The target, a cystatin domain-containing protein: MAGGWNLKEISSKLPEDVEKGFKEVTQHLVGASYEPVLYAGSQVVAGFNYMIICKQILSDKDATEHLVKLVINVFNEKWSIVDIDEIV

The starting binder, an antibody Fv with heavy and light chains: VH: EVQLVESGGGLVKPGGSLRLSCAASGFTFFFYIMHWVRQAPGKGLEWVSSINGLYGKIYYADSVKGRFTISRDNSGNSLFLQMNSLRVEDTAVYYCARSRIFDTEYSLSRNSFNWGQGTLVTVSS VL: QSVLTQTPSASGTPGQRVTISCSGSRSNIGAGFVYWFQQFPGAAPQLLIYRNNERASGVPARFSGSKSDTSASLAISGLRSEDEAHYYCAAYDDSSNSLVFGGGTKVTVL

Here is the predicted structure of the unmutated complex.
Amino acid sequence: MAGGWNLKEISSKLPEDVEKGFKEVTQHLVGASYEPVLYAGSQVVAGFNYMIICKQILSDKDATEHLVKLVINVFNEKWSIVDIDEIV
Amino acid sequence: EVQLVESGGGLVKPGGSLRLSCAASGFTFFFYIMHWVRQAPGKGLEWVSSINGLYGKIYYADSVKGRFTISRDNSGNSLFLQMNSLRVEDTAVYYCARSRIFDTEYSLSRNSFNWGQGTLVTVSS
Amino acid sequence: QSVLTQTPSASGTPGQRVTISCSGSRSNIGAGFVYWFQQFPGAAPQLLIYRNNERASGVPARFSGSKSDTSASLAISGLRSEDEAHYYCAAYDDSSNSLVFGGGTKVTVL
Repeated sequence: MAGGWNLKEISSKLPEDVEKGFKEVTQHLVGASYEPVLYAGSQVVAGFNYMIICKQILSDKDATEHLVKLVINVFNEKWSIVDIDEIV
Repeated sequence: EVQLVESGGGLVKPGGSLRLSCAASGFTFFFYIMHWVRQAPGKGLEWVSSINGLYGKIYYADSVKGRFTISRDNSGNSLFLQMNSLRVEDTAVYYCARSRIFDTEYSLSRNSFNWGQGTLVTVSS
Repeated sequence: QSVLTQTPSASGTPGQRVTISCSGSRSNIGAGFVYWFQQFPGAAPQLLIYRNNERASGVPARFSGSKSDTSASLAISGLRSEDEAHYYCAAYDDSSNSLVFGGGTKVTVL
């Protein structure tokens, strides 16, 4: 059962444990790099969800950039991607 | 708007080859799973192959494995299907389709699955 | 030979409610989300329902989807002649990493 989003700690810098999880889930993605821009908050679920706004830089000729919303989860010390959406 | 336009269908003899293309526009191609789905005349929909741009994963139906090759050109917003060793039972309209990799309550998008108009492949002597 | 099992046909008179069933397994409908597609003769399929019960843009409220365990259902309330079409359910299958379809249901408006 999901709780509400906790937005009280919005920051330009990821919490240390969230940063570790972010690197873990993004290291296996292909065709782009991801740079965190904003830590938006957390949500209690089975474990925790974290919402992160990222700059995505594609590995194409023009290094095309997008702003994306990334939601990641940690449960039993395992990190995974729940959602990734293009904002712009 | 999302547009998917297939091309490359035609008449070919058994054992021949065709290469299908799908030109995509109106969305960031990289983020989506691309599919080929076919429909034989008077029959239902049959999944053929998928390619996941985010993780780079490729999957094939058992009926086409080893004969068909899916590929994508992200810079050119194009999906391809190389069809070799064609058989009469491969006769179908071939649709290009896209779906979201993640289609959850967290998703911002209102449309999660889109189809092209299809291209006809006829395999006949 | 479809992975998902659909009723092959359904019919009703205008104004009636028609329900289409779609039966799957734990690895597909039980593990994820159900799509429904509408296909008119000679045309490509179109998205009708996603995420089990969400209507695609422009889809009338008389179409509704539901999911329970490993089965899904599409209901058409207030049936109209323009609803005469083939309807397909689909889902991802986690065990085969594939998109799987039902065999389709032909809806006839009497």

The site lies mostly on the target's strands. Heavy CDR-H3 covers the stretch from Ile81 to Asp85, CDR-H1 sits around target Gln56, Leu58, Val68 and Glu86, and CDR-H2 meets the target loop holding Leu29 and Val30. Numbering is sequential along each chain and follows no antibody scheme.

All structures and outcomes here are computed predictions, plausible but untested by experiment. Each trial edits the best design so far, the incumbent, and is compared with it.

## Trial 1: heavy L54I/S107G

Heavy Leu54 rests on target Leu29 and shares a backbone hydrogen bond with Val30, while heavy Ser107 hydrogen-bonds to target Asp83. Is there any binding benefit from L54I/S107G?

Prediction: None. The pair is expected to be a large liability, and the incumbent stays. The variant cannot be placed reliably on the target. Isoleucine moves a branch next to the backbone and glycine removes a hydroxyl, but this trial cannot separate their effects.

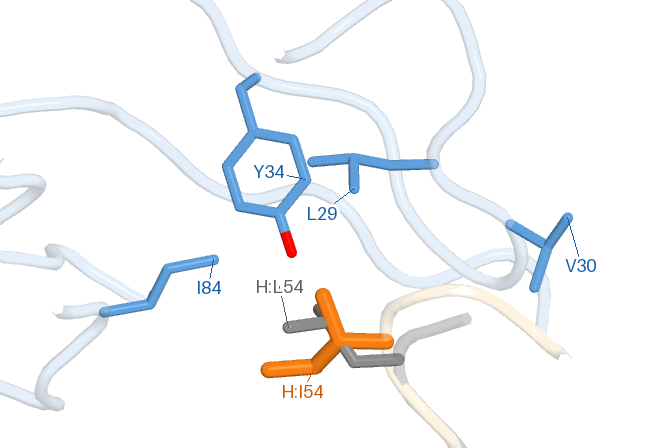
Heavy L54I, with the old side chain in gray, the new one in orange, and target Leu29, Val30, Tyr34 and Ile84 in blue. The close-ups each come from a single predicted structure, whose polar contacts are dashed; the text goes by what most predictions agree on, which may be fewer bonds.

## Trial 2: heavy F102L

Heavy Phe102, in CDR-H3, lies across target Ile81, Val82, Asp83 and Ile84. Would you expect F102L to destabilise the complex?

Prediction: Yes, the complex is likely destabilised, so phenylalanine stays. No dependable binding arrangement emerges. Leucine is also hydrophobic, which suggests that the ring's breadth or flatness matters on this strand.

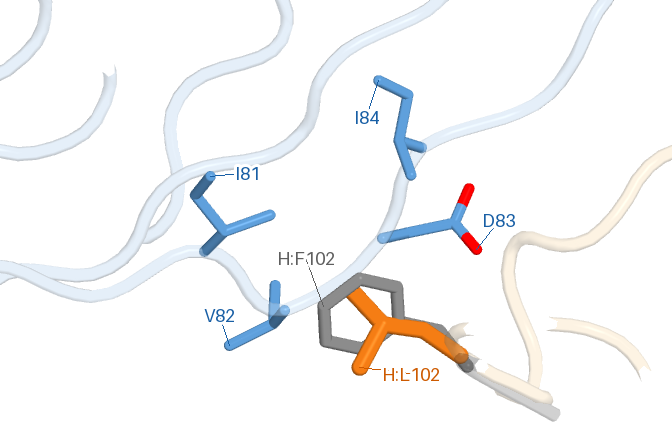
Heavy F102L beside target Ile81, Val82, Asp83 and Ile84.

## Trial 3: heavy T28S/N111S

Heavy Thr28, in CDR-H1, touches target His66 and Glu86 and hydrogen-bonds to the latter. Heavy Asn111, in CDR-H3, has no lasting target contact. Tighter or looser binding after T28S/N111S?

Prediction: Tighter, as modelled, and both edits enter the incumbent. Ser28 only grazes target Glu86, and Ser111 stays off the interface. Heavy Leu54 gains packing against target Ile84, and heavy Tyr106 against target Gln43. Heavy Phe30 loses target Gln56, and heavy Ser107 loses its hydrogen bond to target Asp83. A shift in how the loops sit may explain the gain, but neither edit can be credited alone.

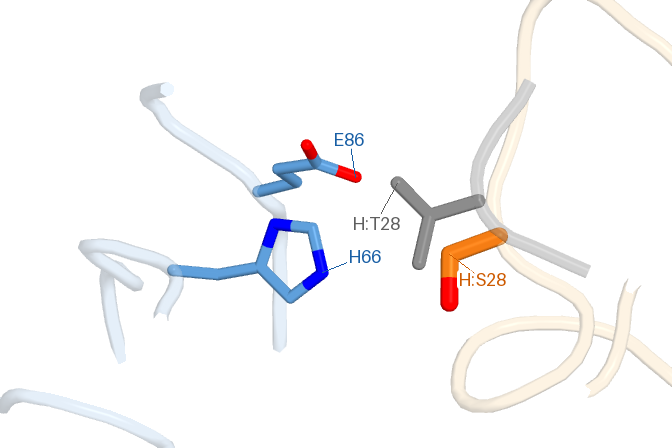
Heavy T28S beside target His66 and Glu86.

## Trial 4: heavy L54F

Heavy Leu54 now touches both Leu29 and Ile84 of the target. Does binding benefit from the larger side chain of L54F?

Prediction: No, it is a predicted liability and is dropped. Phe54 keeps target Ile84 and the backbone bond to Val30, but loses Leu29. Heavy Ser28 and Phe30 gain contacts, while heavy Phe31 and Tyr106 lose some. The rigid ring probably fits between the two aliphatic target residues less well than leucine.

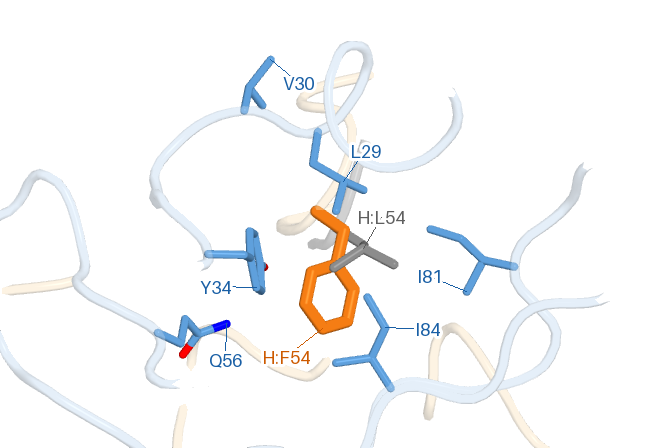
Heavy L54F among target Leu29, Val30, Tyr34, Gln56, Ile81 and Ile84.

## Trial 5: heavy F102K/Y106F

Heavy Phe102 covers target Ile81 to Ile84. Heavy Tyr106 lies against target Trp5, Gln43, Val82 and Asp83, with hydrogen bonds to Gln43 and Asn49 and a backbone hydrogen bond to Lys69. Would you expect F102K/Y106F to destabilise the complex?

Prediction: Yes, likely by a large margin, and neither edit is kept. The variant's position on the target is uncertain. Lysine brings a charge to a largely hydrophobic patch, and phenylalanine lacks tyrosine's hydrogen-bonding hydroxyl. Either or both could be responsible.

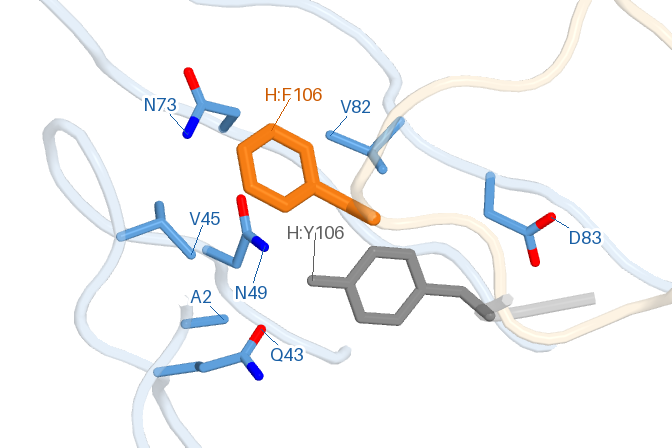
Heavy Y106F, laid onto the earlier design's pose, near target Gln43, Val45, Asn49, Val82 and Asp83.

## Trial 6: heavy L54G

Heavy Leu54 meets target Val30 through its backbone, and Leu29 and Ile84 through packing. Tighter or looser binding after L54G?

Prediction: Far looser binding is expected, so leucine stays. The model finds no convincing placement. Glycine could still make the backbone bond, so the likely costs are lost hydrophobic packing and a more flexible CDR-H2.

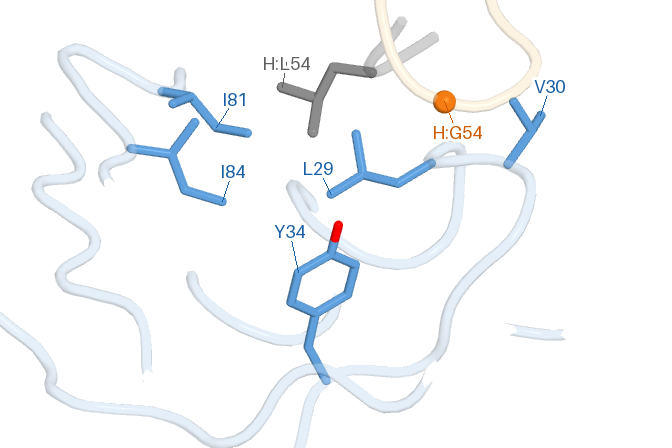
Heavy L54G, laid onto the earlier design's pose, near target Leu29, Val30, Tyr34, Ile81 and Ile84.

## Trial 7: heavy F30I/F102N

Heavy Phe30, in CDR-H1, leans on target Gly31 and Leu58, and heavy Phe102 on target Ile81 to Ile84. Any binding benefit from F30I/F102N?

Prediction: None. The pair is a large computed liability, and the incumbent stands. The new contacts cannot be read with confidence. Two aromatic rings disappear from separate loops, which probably costs packing, though the pair does not reveal each edit's share.

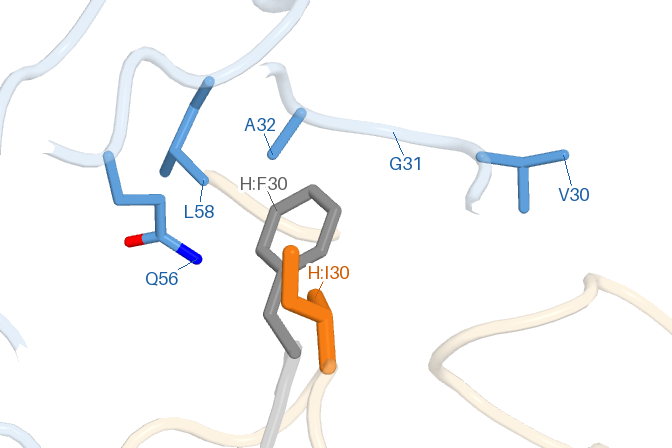
Heavy F30I beside target Val30, Gly31, Ala32, Gln56 and Leu58.

## Trial 8: heavy F102L

Heavy Phe102 spans target Ile81 to Ile84 as it does in trial 2, but the incumbent now carries T28S/N111S. Would you expect F102L to destabilise this complex?

Prediction: Yes, it is likely destabilised, and the edit is set aside. This time the contacts can be read. Leu102 reaches target Ile81, Val82 and Asp83 but misses Ile84, and heavy Tyr106 loses its packing against target Gln43. Leucine seems too small to cover the whole stretch.

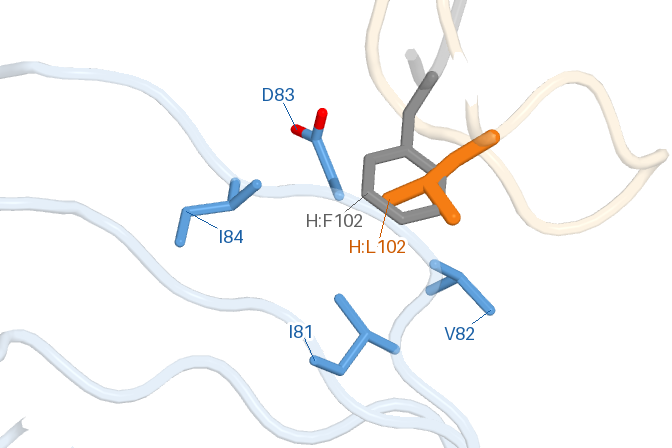
Heavy F102L against target Ile81, Val82, Asp83 and Ile84.

## Trial 9: heavy F102N

Here asparagine alone replaces the heavy Phe102 ring that lies over target Ile81 to Ile84. Tighter or looser binding after F102N?

Prediction: Far looser in the model, with no reliable placement, and the incumbent is unchanged. A small polar amide probably offers this surface even less than leucine does. This edit could account for the loss in trial 7 by itself, leaving the effect of F30I unknown.

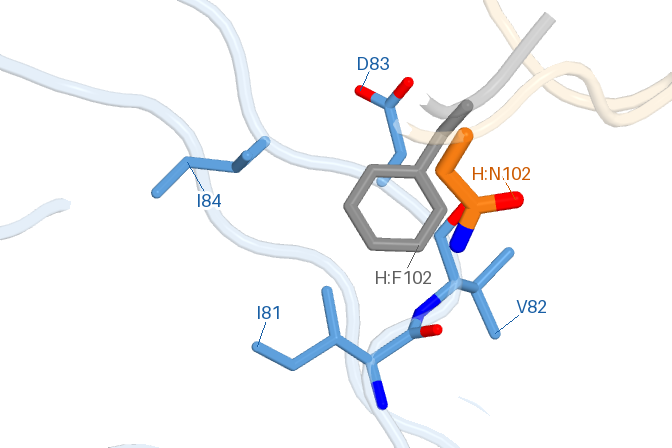
Heavy F102N, laid onto the earlier design's pose, beside target Ile81 to Ile84.

## Trial 10: heavy F31M/L108Q

Heavy Phe31, in CDR-H1, nestles among target Gln56, Val68, Ile84 and Glu86. Heavy Leu108, in CDR-H3, rests on target Asp85 and makes a backbone hydrogen bond to it. Any binding benefit from F31M/L108Q?

Prediction: None. The pair is a predicted liability and is not kept. Met31 retains the ring's partners and adds target Asp85, while Gln108 loses its hold on Asp85 and only brushes target Trp5, Lys69 and Asp83. Heavy Ser28 gains a hydrogen bond to target Glu86, but heavy Leu54 and Tyr106 lose some packing. An unsettled CDR-H3 is a plausible cause, although neither edit is tested alone.

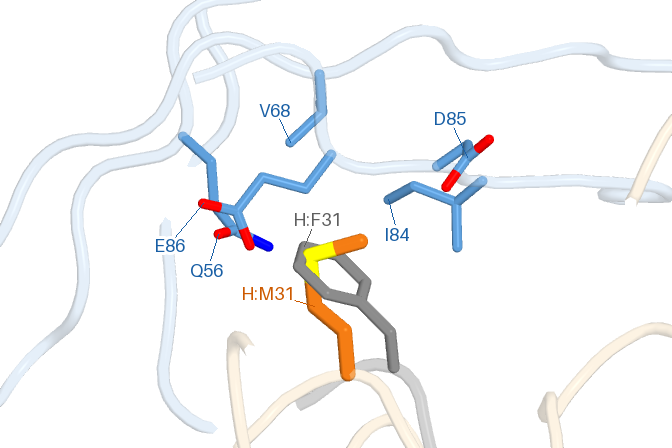
Heavy F31M among target Gln56, Val68, Ile84, Asp85 and Glu86.

## Trial 11: heavy S28Y/F30Q

Heavy Ser28 just reaches target Glu86, and heavy Phe30 sits on target Gly31 and Leu58. Would you expect S28Y/F30Q to destabilise the complex?

Prediction: Yes, the complex is likely much less stable, and both edits are discarded. No trustworthy structure of the complex results. Tyrosine may crowd the edge of the site, or polar glutamine may be a poor partner for target Leu58, and the trial cannot tell these apart.

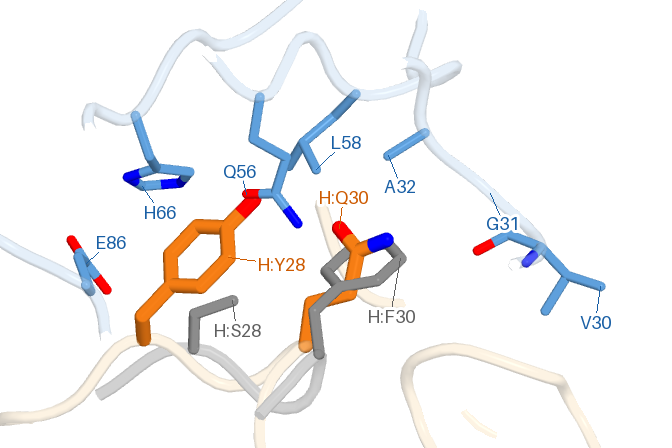
Heavy S28Y/F30Q, laid onto the earlier design's pose, near target Gly31, Gln56, Leu58, His66 and Glu86.

## Trial 12: heavy L54I

Heavy Leu54 bridges target Leu29 and Ile84 and bonds to the backbone of Val30. Tighter or looser binding after L54I alone?

Prediction: Looser, as computed, so leucine remains. Ile54 keeps all those contacts, and heavy Ser28 and Phe30 even gain some, so the contacts do not explain the result. Branching next to the backbone may suit this loop less well. The larger loss in trial 1 hints at an added cost from S107G, though the incumbent there is different.

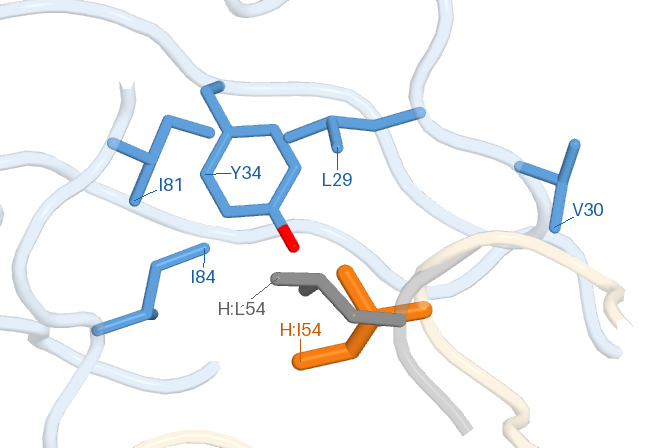
Heavy L54I among target Leu29, Val30, Tyr34, Ile81 and Ile84.

## Trial 13: heavy F29M

Heavy Phe29, in CDR-H1, makes no consistent contact with the target. Any binding benefit from F29M?

Prediction: Yes, a predicted benefit, and the edit joins the incumbent. Met29 also stays off the target, but heavy Phe30 picks up target Ala32 and Gln56, and heavy Phe31 adds target His66. This position usually faces into the antibody, so flexible methionine may let the neighbouring rings settle more closely onto the site.

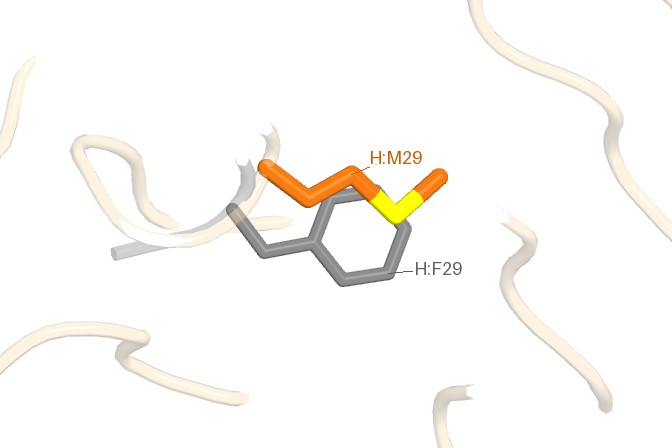
Heavy F29M, with no target residue close enough to be drawn.

## Trial 14: heavy G53L

Heavy Gly53 sits beside Leu54 in CDR-H2 and has no regular partner on the target. Would you expect G53L to destabilise the complex?

Prediction: No, the complex is likely stabilised, and the edit is carried forward. Leu53 only skims target Val30, and heavy Phe30 loses target Gly31 and Ala32, so the contacts offer little explanation. Replacing glycine may steady the loop that presents heavy Leu54.

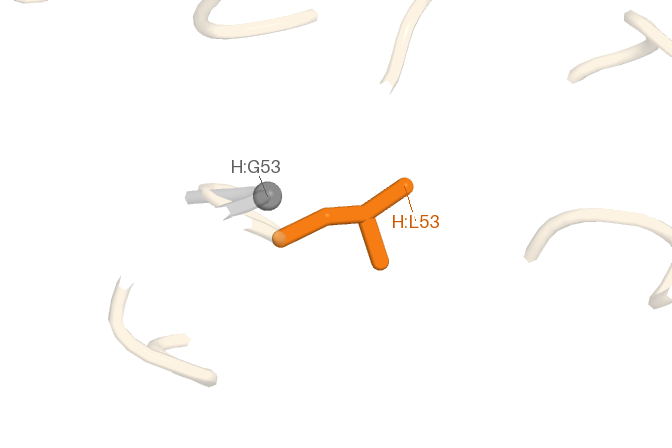
Heavy G53L, with no target residue near enough to appear.

## Trial 15: heavy G56W

Heavy Gly56, also in CDR-H2, makes glancing contact with target Val30. Any binding benefit from G56W?

Prediction: None. It is modelled as a large liability, and glycine stays. Trp56 does press against target Val30, so the contacts do not account for the loss. The loop may need a backbone shape that favors glycine, or may lack room for so large a ring.

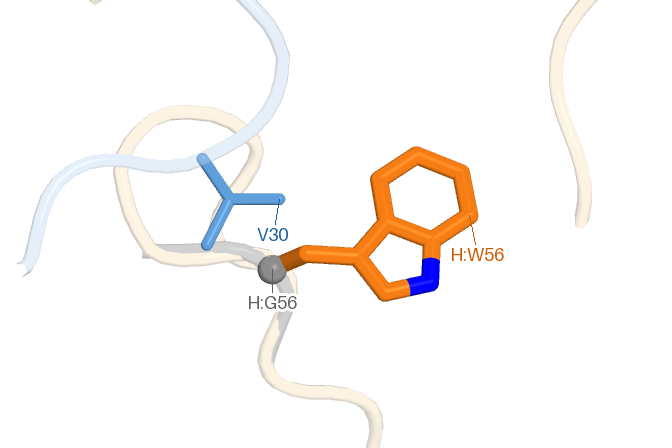
Heavy G56W beside target Val30.

## The design and its target

The best design overall carries heavy T28S/F29M/G53L/N111S and an unchanged light chain. It is predicted to bind far better than the start, with a confidently modelled interface.

Its sequence: VH: EVQLVESGGGLVKPGGSLRLSCAASGFSMFFYIMHWVRQAPGKGLEWVSSINLLYGKIYYADSVKGRFTISRDNSGNSLFLQMNSLRVEDTAVYYCARSRIFDTEYSLSRSSFNWGQGTLVTVSS VL: QSVLTQTPSASGTPGQRVTISCSGSRSNIGAGFVYWFQQFPGAAPQLLIYRNNERASGVPARFSGSKSDTSASLAISGLRSEDEAHYYCAAYDDSSNSLVFGGGTKVTVL

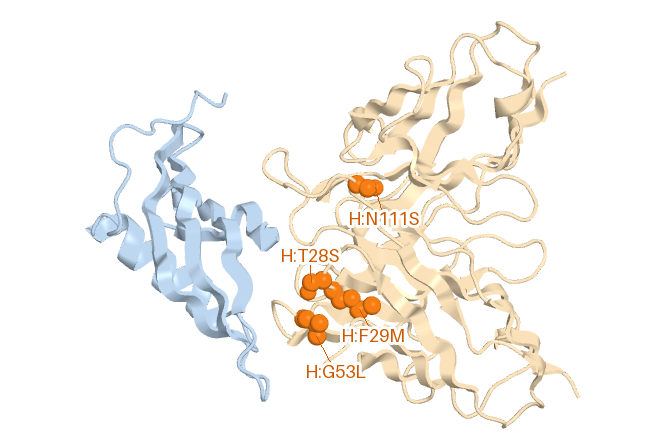
The whole final complex, with the target in pale blue, the binder in pale orange and the side chains that differ from the start as orange spheres.

The predictions favor a binder that covers target Ile81 to Ile84 with a broad aromatic ring at heavy 102, where leucine does worse and asparagine far worse. At heavy 54 they favor leucine over isoleucine, phenylalanine and especially glycine. It bridges target Leu29 and Ile84 while its backbone bonds to Val30.

Heavy Tyr106 supplies packing and hydrogen bonds around target Gln43 and Asn49, heavy Phe30 and Phe31 cover the surface around target Gln56, Leu58 and Val68, and heavy Leu108 holds target Asp85. Keeping these aromatic and hydrophobic side chains appears favored, though each is changed only in a pair. Heavy Tyr55 on target Leu29 and heavy Thr104 on target Val82 add packing that no trial tests.

The predicted gains come from the margins of the interface: methionine at heavy 29, leucine at heavy 53, and serines at heavy 28 and 111 taken together. The predictions argue against smaller or polar replacements for the central hydrophobic residues, against tryptophan at heavy 56, and against assuming that an extra contact makes a better design.